The target is a polymerase beta nucleotidyltransferase domain-containing protein from Gammaproteobacteria.

Target sequence (possibly a single domain): MKPQFGLSPQQYAELLSTLKQFPAIESAIIFGSRAKGTMHERSDIDLAVTGKALDRHMLAELMLAFDESDLPFQVDIQLLSDIQNPALLEHISRIGQVIYP

Starting minibinder: MSRRFRTERRALRRLARAAAREERRRRKRGMSEEERQVVEIFFDMVDEYDRAWQNNDLEGARASVLDKFRYLRERPIIRPLLRFVKDEGLPLF

Computed backbone of the complex, before any changes:
Amino acid sequence: MKPQFGLSPQQYAELLSTLKQFPAIESAIIFGSRAKGTMHERSDIDLAVTGKALDRHMLAELMLAFDESDLPFQVDIQLLSDIQNPALLEHISRIGQVIYP
Amino acid sequence: MSRRFRTERRALRRLARAAAREERRRRKRGMSEEERQVVEIFFDMVDEYDRAWQNNDLEGARASVLDKFRYLRERPIIRPLLRFVKDEGLPLF
Repeated sequence: MKPQFGLSPQQYAELLSTLKQFPAIESAIIFGSRAKGTMHERSDIDLAVTGKALDRHMLAELMLAFDESDLPFQVDIQLLSDIQNPALLEHISRIGQVIYP
Repeated sequence: MSRRFRTERRALRRLARAAAREERRRRKRGMSEEERQVVEIFFDMVDEYDRAWQNNDLEGARASVLDKFRYLRERPIIRPLLRFVKDEGLPLF
């Protein structure tokens, strides 16, 4: 497995360990510049998460968990089932990469 | 799409983050029903703005948010969140 998306092995492990704190997350998909390989050093991490038990309160807790983590990047999280924009869905379908579980 | 060139998208993420911090802080000390309802209204505002942004209809989202904002602006519980929205320069105002 290639490391990945402009993240150090430690940063990648931190990303995954934070997601593991939330059992309701069924999968996480990275997209955007880091999935395309066009990121710069300080680019955001763009995630779409899935899980039938997830709600906006759990997403809020996940955002706070990333704020409290050692990651030096902003993590932009969306619930995949809430995305209705066709261009965004098409981008995630074409470029997105499942990183979790 | 999370193209990072959208200034409004970054502000929206910061708004959602501020709402999350306020909810966590109030949850630890126990929230009254009124406080819980105010927090839910604020999450509704964030959701509506995000959907309008995704659908390129920010003016419709602004109208809806302004009605909710007028109702809530004098309540102390959301004053930190309202100040944050104002200080971030969201085009809702």

All structures and binding changes here are computed predictions, and none is measured.

## Trial 1: Arg9Tyr

Binder Arg9, in helix 1, has no assignable partner because the starting design cannot be placed reliably on the target. Tyrosine ranks worse. The placement stays uncertain, so no contact explains the drop.

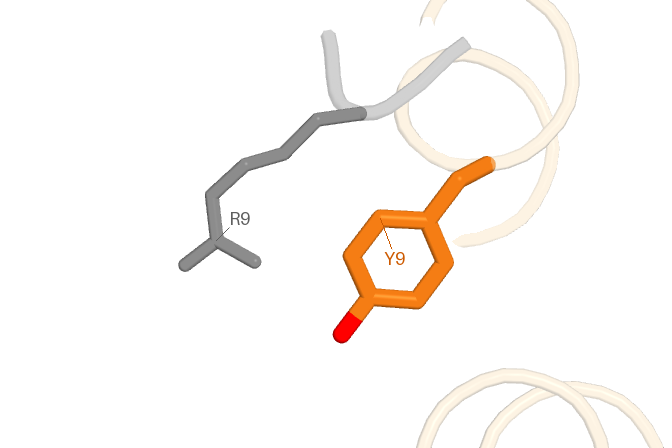
Arg9Tyr with the old binder overlaid on the new pose; close-ups show old side chains in gray, new ones in orange and target residues in blue, though none is near enough here. These views use one predicted model apiece and draw its polar contacts as dashes; a bond that most other predictions lack is treated as absent in the text.

## Trial 2: Arg9Tyr+Gln37Glu+Phe43Leu

Two helix 2 mutations join Arg9Tyr, again without known contacts. The trio comes out behind the starting template in the prediction. Docking remains unresolved, and the three effects cannot be separated.

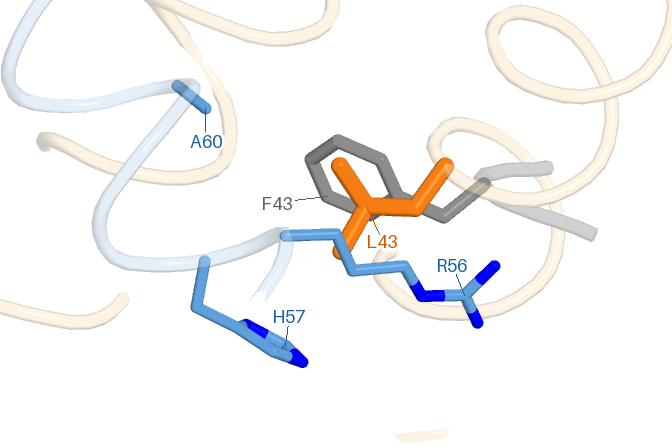
Phe43Leu beside target Arg56, His57 and Ala60.

## Trial 3: Val39Ile

Val39 lies in helix 2 of the still unplaced binder. Isoleucine brings a large predicted gain and enters the template. The complex now takes a definite arrangement, although Ile39 only grazes target His57. Its extra carbon may help by settling the binder's helices.

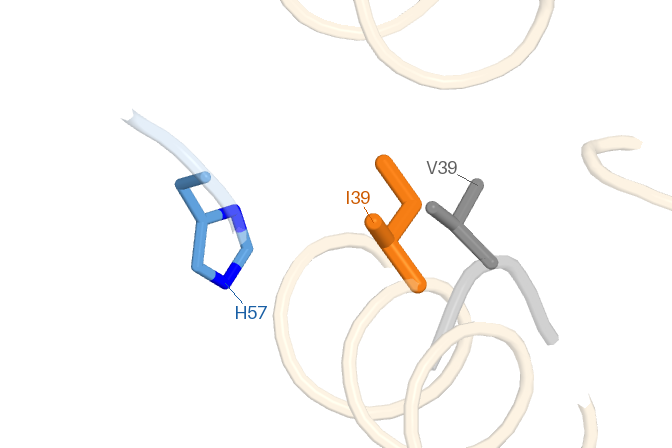
Val39Ile near target His57.

## Trial 4: Phe43Leu

The binder's Phe43 rests against target Arg56, His57 and Ala60. Leucine is expected to hurt. It misses Ala60, and binder Glu40 loses a backbone hydrogen bond with target Arg56. Despite new contacts from binder Asp47 and Gln54, the smaller side chain probably covers this patch less well.

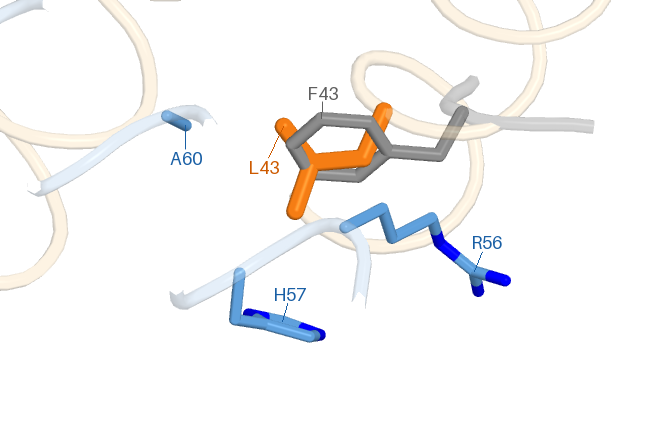
Phe43Leu against target Arg56, His57 and Ala60.

## Trial 5: Arg13Asn+Arg27Met+Phe43Lys

In helix 1, Arg13 leans on target Met63 and Arg27 brushes target Glu61, while Phe43 covers its patch from helix 2. The combination ranks far worse, and the binder can no longer be placed reliably. Lysine near target Arg56 could be repelled, but losing either arginine may also matter.

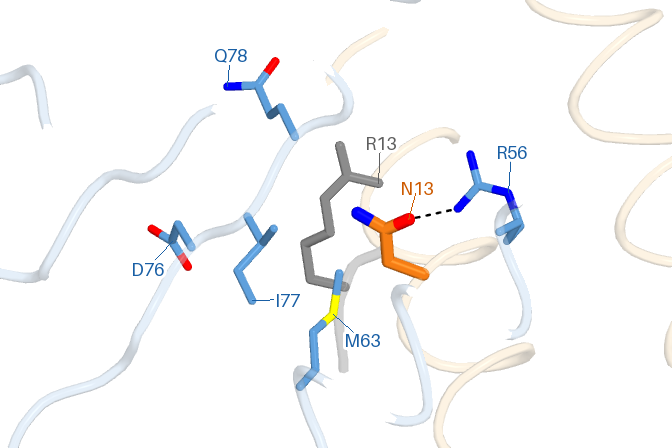
Arg13Asn with target Arg56, Met63, Asp76, Ile77 and Gln78.

## Trial 6: Glu23Asp

Glu23, in helix 1, hydrogen-bonds to target His57. Shortening it produces a large predicted loss. The bond survives, and binder Arg17 gains a salt bridge to target Asp67, but binder Arg10, Arg13 and Arg17 lose their contacts with target Asp44, Met63 and Leu64, respectively. Reaching His57 with a shorter acid may shift the helix.

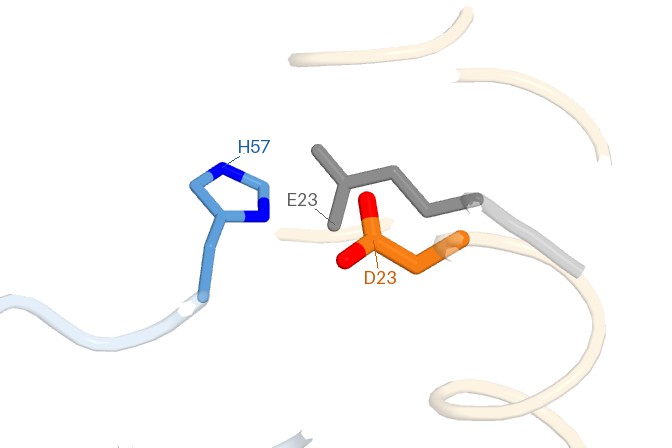
Glu23Asp beside target His57.

## Trial 7: Asp44Ala

The binder's Asp44, in helix 2, forms a salt bridge with target Arg56. Alanine falls far behind in the prediction. No dependable docking remains, suggesting that this charge pair anchors the helix.

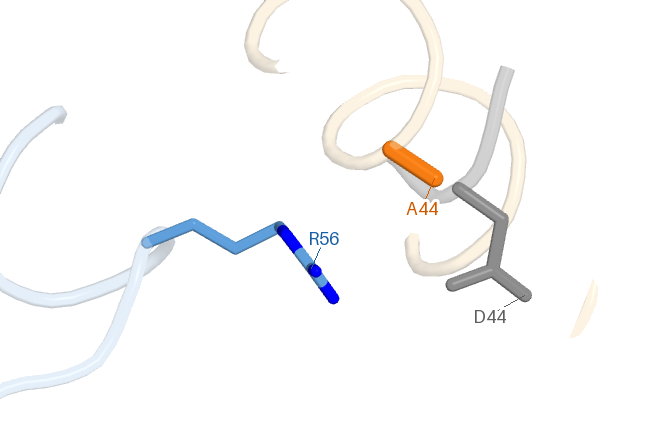
Asp44Ala near target Arg56.

## Trial 8: Ala16Ile

From helix 1, Ala16 only just reaches target Ala60 and Met63. Isoleucine ranks far better and joins Ile39 in the template. It sits snugly against both residues, probably filling a hydrophobic gap. Binder Arg17 also pairs with target Asp67, while binder Arg10 and Arg24 lose salt bridges to target Asp44 and Glu61.

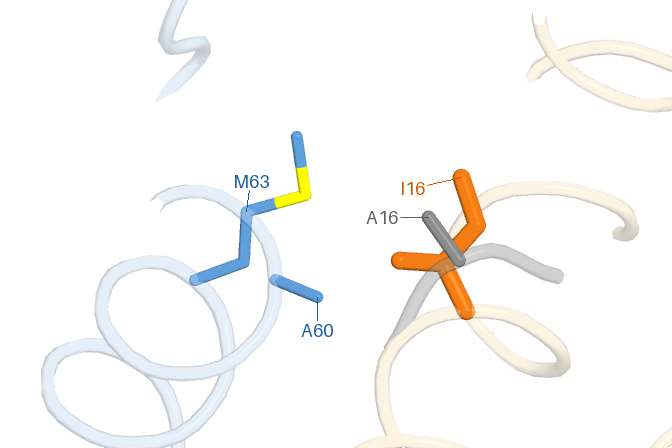
Ala16Ile against target Ala60 and Met63.

## Trial 9: Phe43Leu

In this template Phe43 covers target Arg56, His57 and Ala60 and makes a backbone hydrogen bond with Arg56. The predicted loss with leucine is large. Ala60 is again uncovered, and backbone hydrogen bonds disappear at binder positions 40, 43 and 54. The broad ring seems to help seat helix 2.

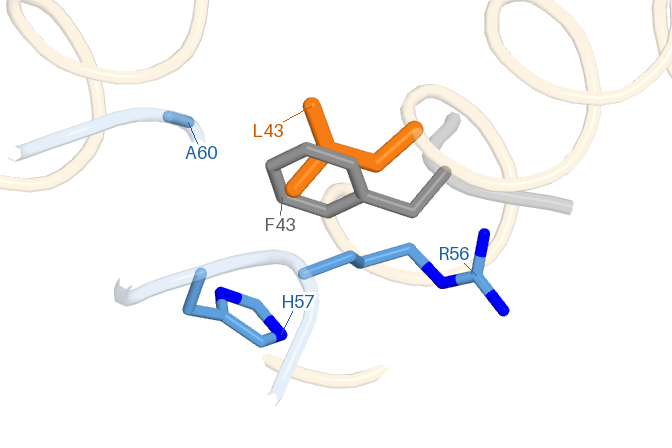
Phe43Leu with target Arg56, His57 and Ala60.

## Trial 10: Arg27Ile

Binder Arg27 now forms a salt bridge with target Glu61. Isoleucine comes out behind in the prediction. It finds no lasting partner, and binder Arg24 takes over Glu61. A short hydrophobic side chain probably offers little at this charged edge.

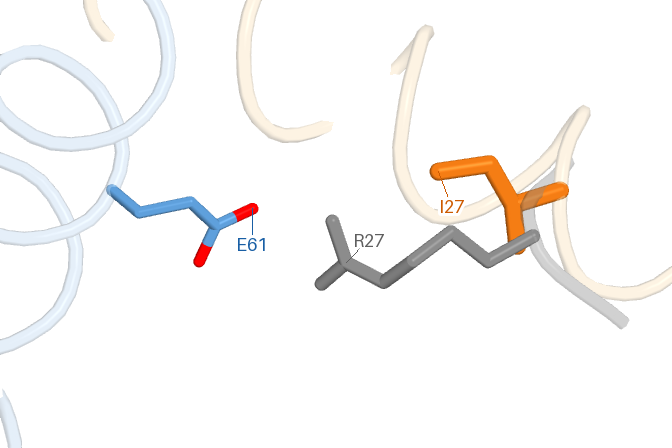
Arg27Ile near target Glu61.

## Trial 11: Arg9Tyr

Binder Arg9 pairs with Asp76 on a target strand. Tyrosine is expected to hurt considerably. It merely skims target Gln78, and the lost charge pair is the likely cost, even though binder Arg24 picks up target Glu61.

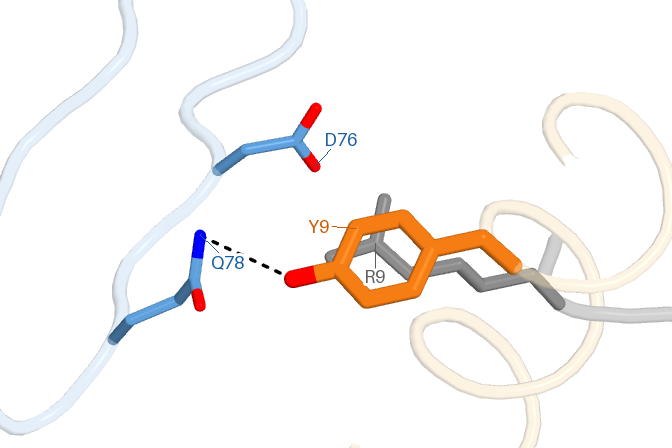
Arg9Tyr beside target Asp76 and Gln78.

## Trial 12: Glu23Asp

Here binder Glu23 both hydrogen-bonds to target His57 and lies against it. Aspartate ranks far worse. Only the hydrogen bond remains, and binder Arg17 again leaves target Leu64, while gaining a bond to target Gln74. Binder Phe43 and Gln54 also lose backbone hydrogen bonds. Glutamate's length appears to matter, since the charge is unchanged.

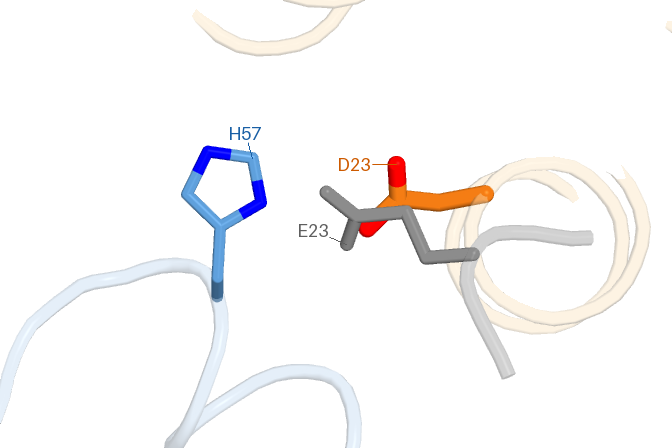
Glu23Asp with target His57.

## Trial 13: Val65Ala

Val65, in helix 3, makes no persistent contact with the target. Trimming it gives a predicted loss. Alanine makes none either, and binder Arg24 gains target Glu61, so the contacts do not explain the result. The binder's own packing may suffer.

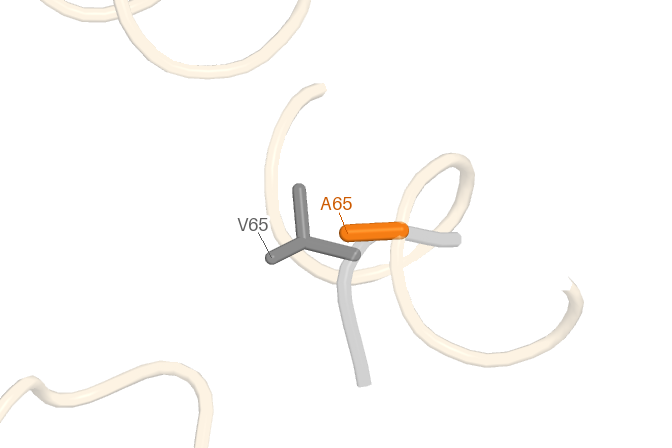
Val65Ala, with no target residue close enough to draw.

## Trial 14: Ala20Phe

Ala20, in helix 1, nestles among target Ala60, Glu61 and Leu64. Phenylalanine comes out far behind in the prediction. The placement becomes uncertain, most likely because the ring cannot fit where the helices approach so closely.

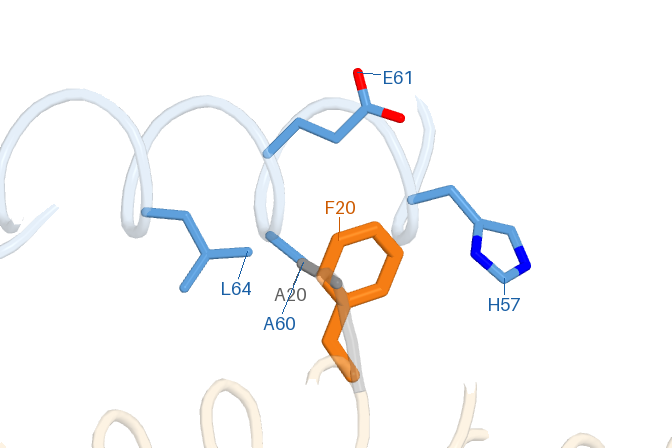
Ala20Phe among target His57, Ala60, Glu61 and Leu64.

## Trial 15: Lys28Ala+Asp47Ser+Arg70Ala

Asp47, in helix 2, forms a salt bridge with target Arg56, whereas Lys28 (helix 1) and Arg70 (helix 3) have no regular target partners. The set is expected to help, and all three mutations enter the template.

Ser47 still touches Arg56, and both alanines stay clear of the target. Binder Arg13 gains a hydrogen bond to the backbone of target Ile77, binder Arg51 meets target Asp82, and binder Arg24 replaces Arg27 at target Glu61. Binder Phe43 and Gln54 lose backbone hydrogen bonds. With binder Glu40 and Asp44 already serving Arg56, a third acid may be dispensable, but no single mutation can be credited.

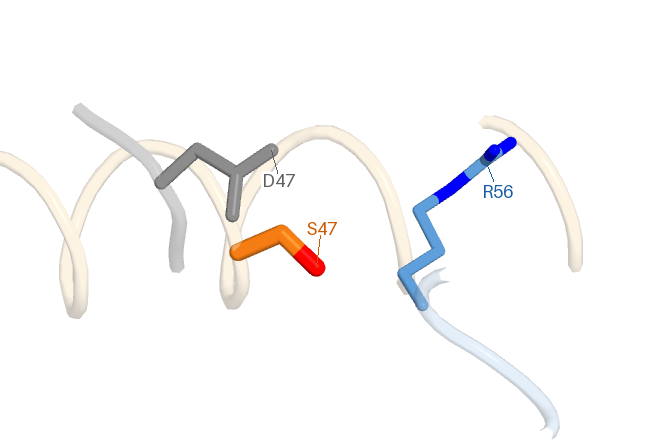
Asp47Ser beside target Arg56.

## Trial 16: Arg9Tyr

Binder Arg9 retains its salt bridge to target Asp76 in the updated template. Tyrosine ranks worse. This time it lies against Asp76 and hydrogen-bonds to it, and binder Arg10 pairs with target Asp44. A neutral donor still seems a poor substitute for the positive charge.

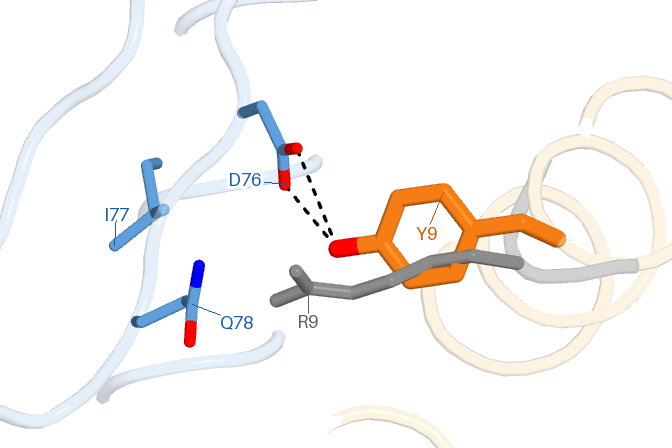
Arg9Tyr with target Asp76, Ile77 and Gln78.

## Trial 17: Ala18Glu+Phe43Leu+Asp50Arg

Binder Ala18 (helix 1) and Asp50 (helix 2) lack stable target contacts, while Phe43 spans target Arg56, His57 and Ala60. Together the mutations give a large predicted loss.

Glu18 finds no partner, and Leu43 keeps only His57. Arg50 binds target Asp76 and the Ile77 backbone, while binder Arg13 loses Ile77 and gains target Asp44. Target Arg56 loses its salt bridge to binder Glu40 and has the like-charged binder Arg51 nearby. Leucine plausibly contributes, given its earlier results, but the other mutations may share the cost.

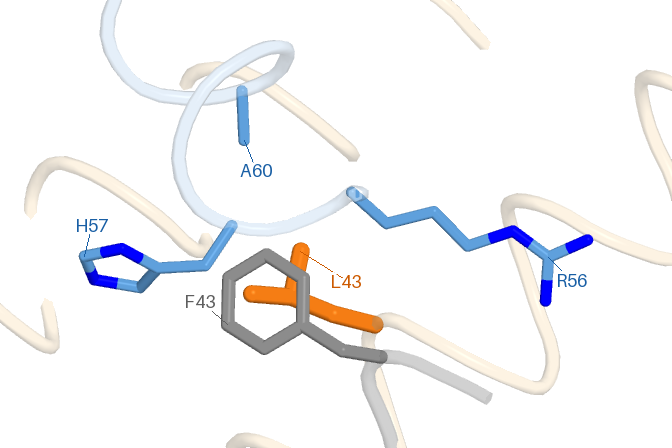
Phe43Leu near target Arg56, His57 and Ala60.

## The resulting design

The best design, from trial 15, carries Ala16Ile+Lys28Ala+Val39Ile+Asp47Ser+Arg70Ala. It ranks far better than the start and has a confidently predicted interface.

Final sequence: MSRRFRTERRALRRLIRAAAREERRRRARGMSEEERQVIEIFFDMVSEYDRAWQNNDLEGARASVLDKFAYLRERPIIRPLLRFVKDEGLPLF

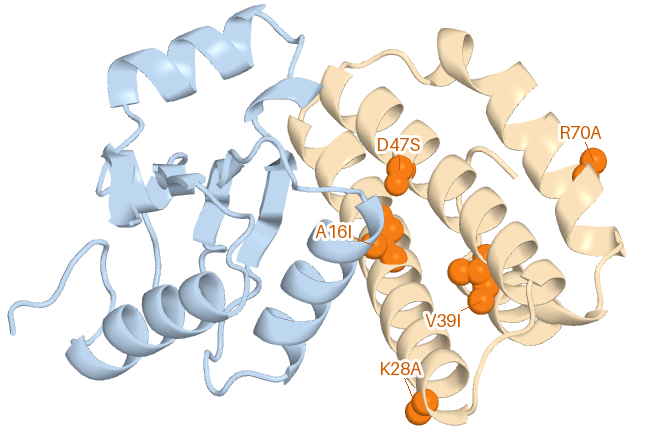
The final complex, with the target pale blue, the binder pale orange and side chains changed from the start as orange spheres.

## What the predictions favor

The predictions favor two binder helices laid over the target's helical stretch from Arg56 to Glu68. Helix 1 does best with hydrophobic isoleucine at 16 against target Ala60 and Met63, small alanine at 20, and full-length glutamate at 23 for target His57. Its arginines meet the surrounding target acids: 9 and 13 at Asp76, 17 and 21 at Asp67, and 24 at Glu61 and Glu68. Of these, only Arg9 is tested alone.

On helix 2, the predictions favor isoleucine at 39, an aromatic ring at 43 over target Arg56, His57 and Ala60, and an acid at 44, which joins Glu40 in pairing with Arg56. Serine is accommodated at 47. Binder Arg51, Gln54 and Asn55 extend the modelled interface to target Gln78, Asp82, Gln84 and Asn85, though their importance is untested.

The changes to avoid are bulk at 20, shorter side chains at 23 or 43, loss of charge at 9 or 44, isoleucine at 27, and trimming Val65 despite its lack of target contacts.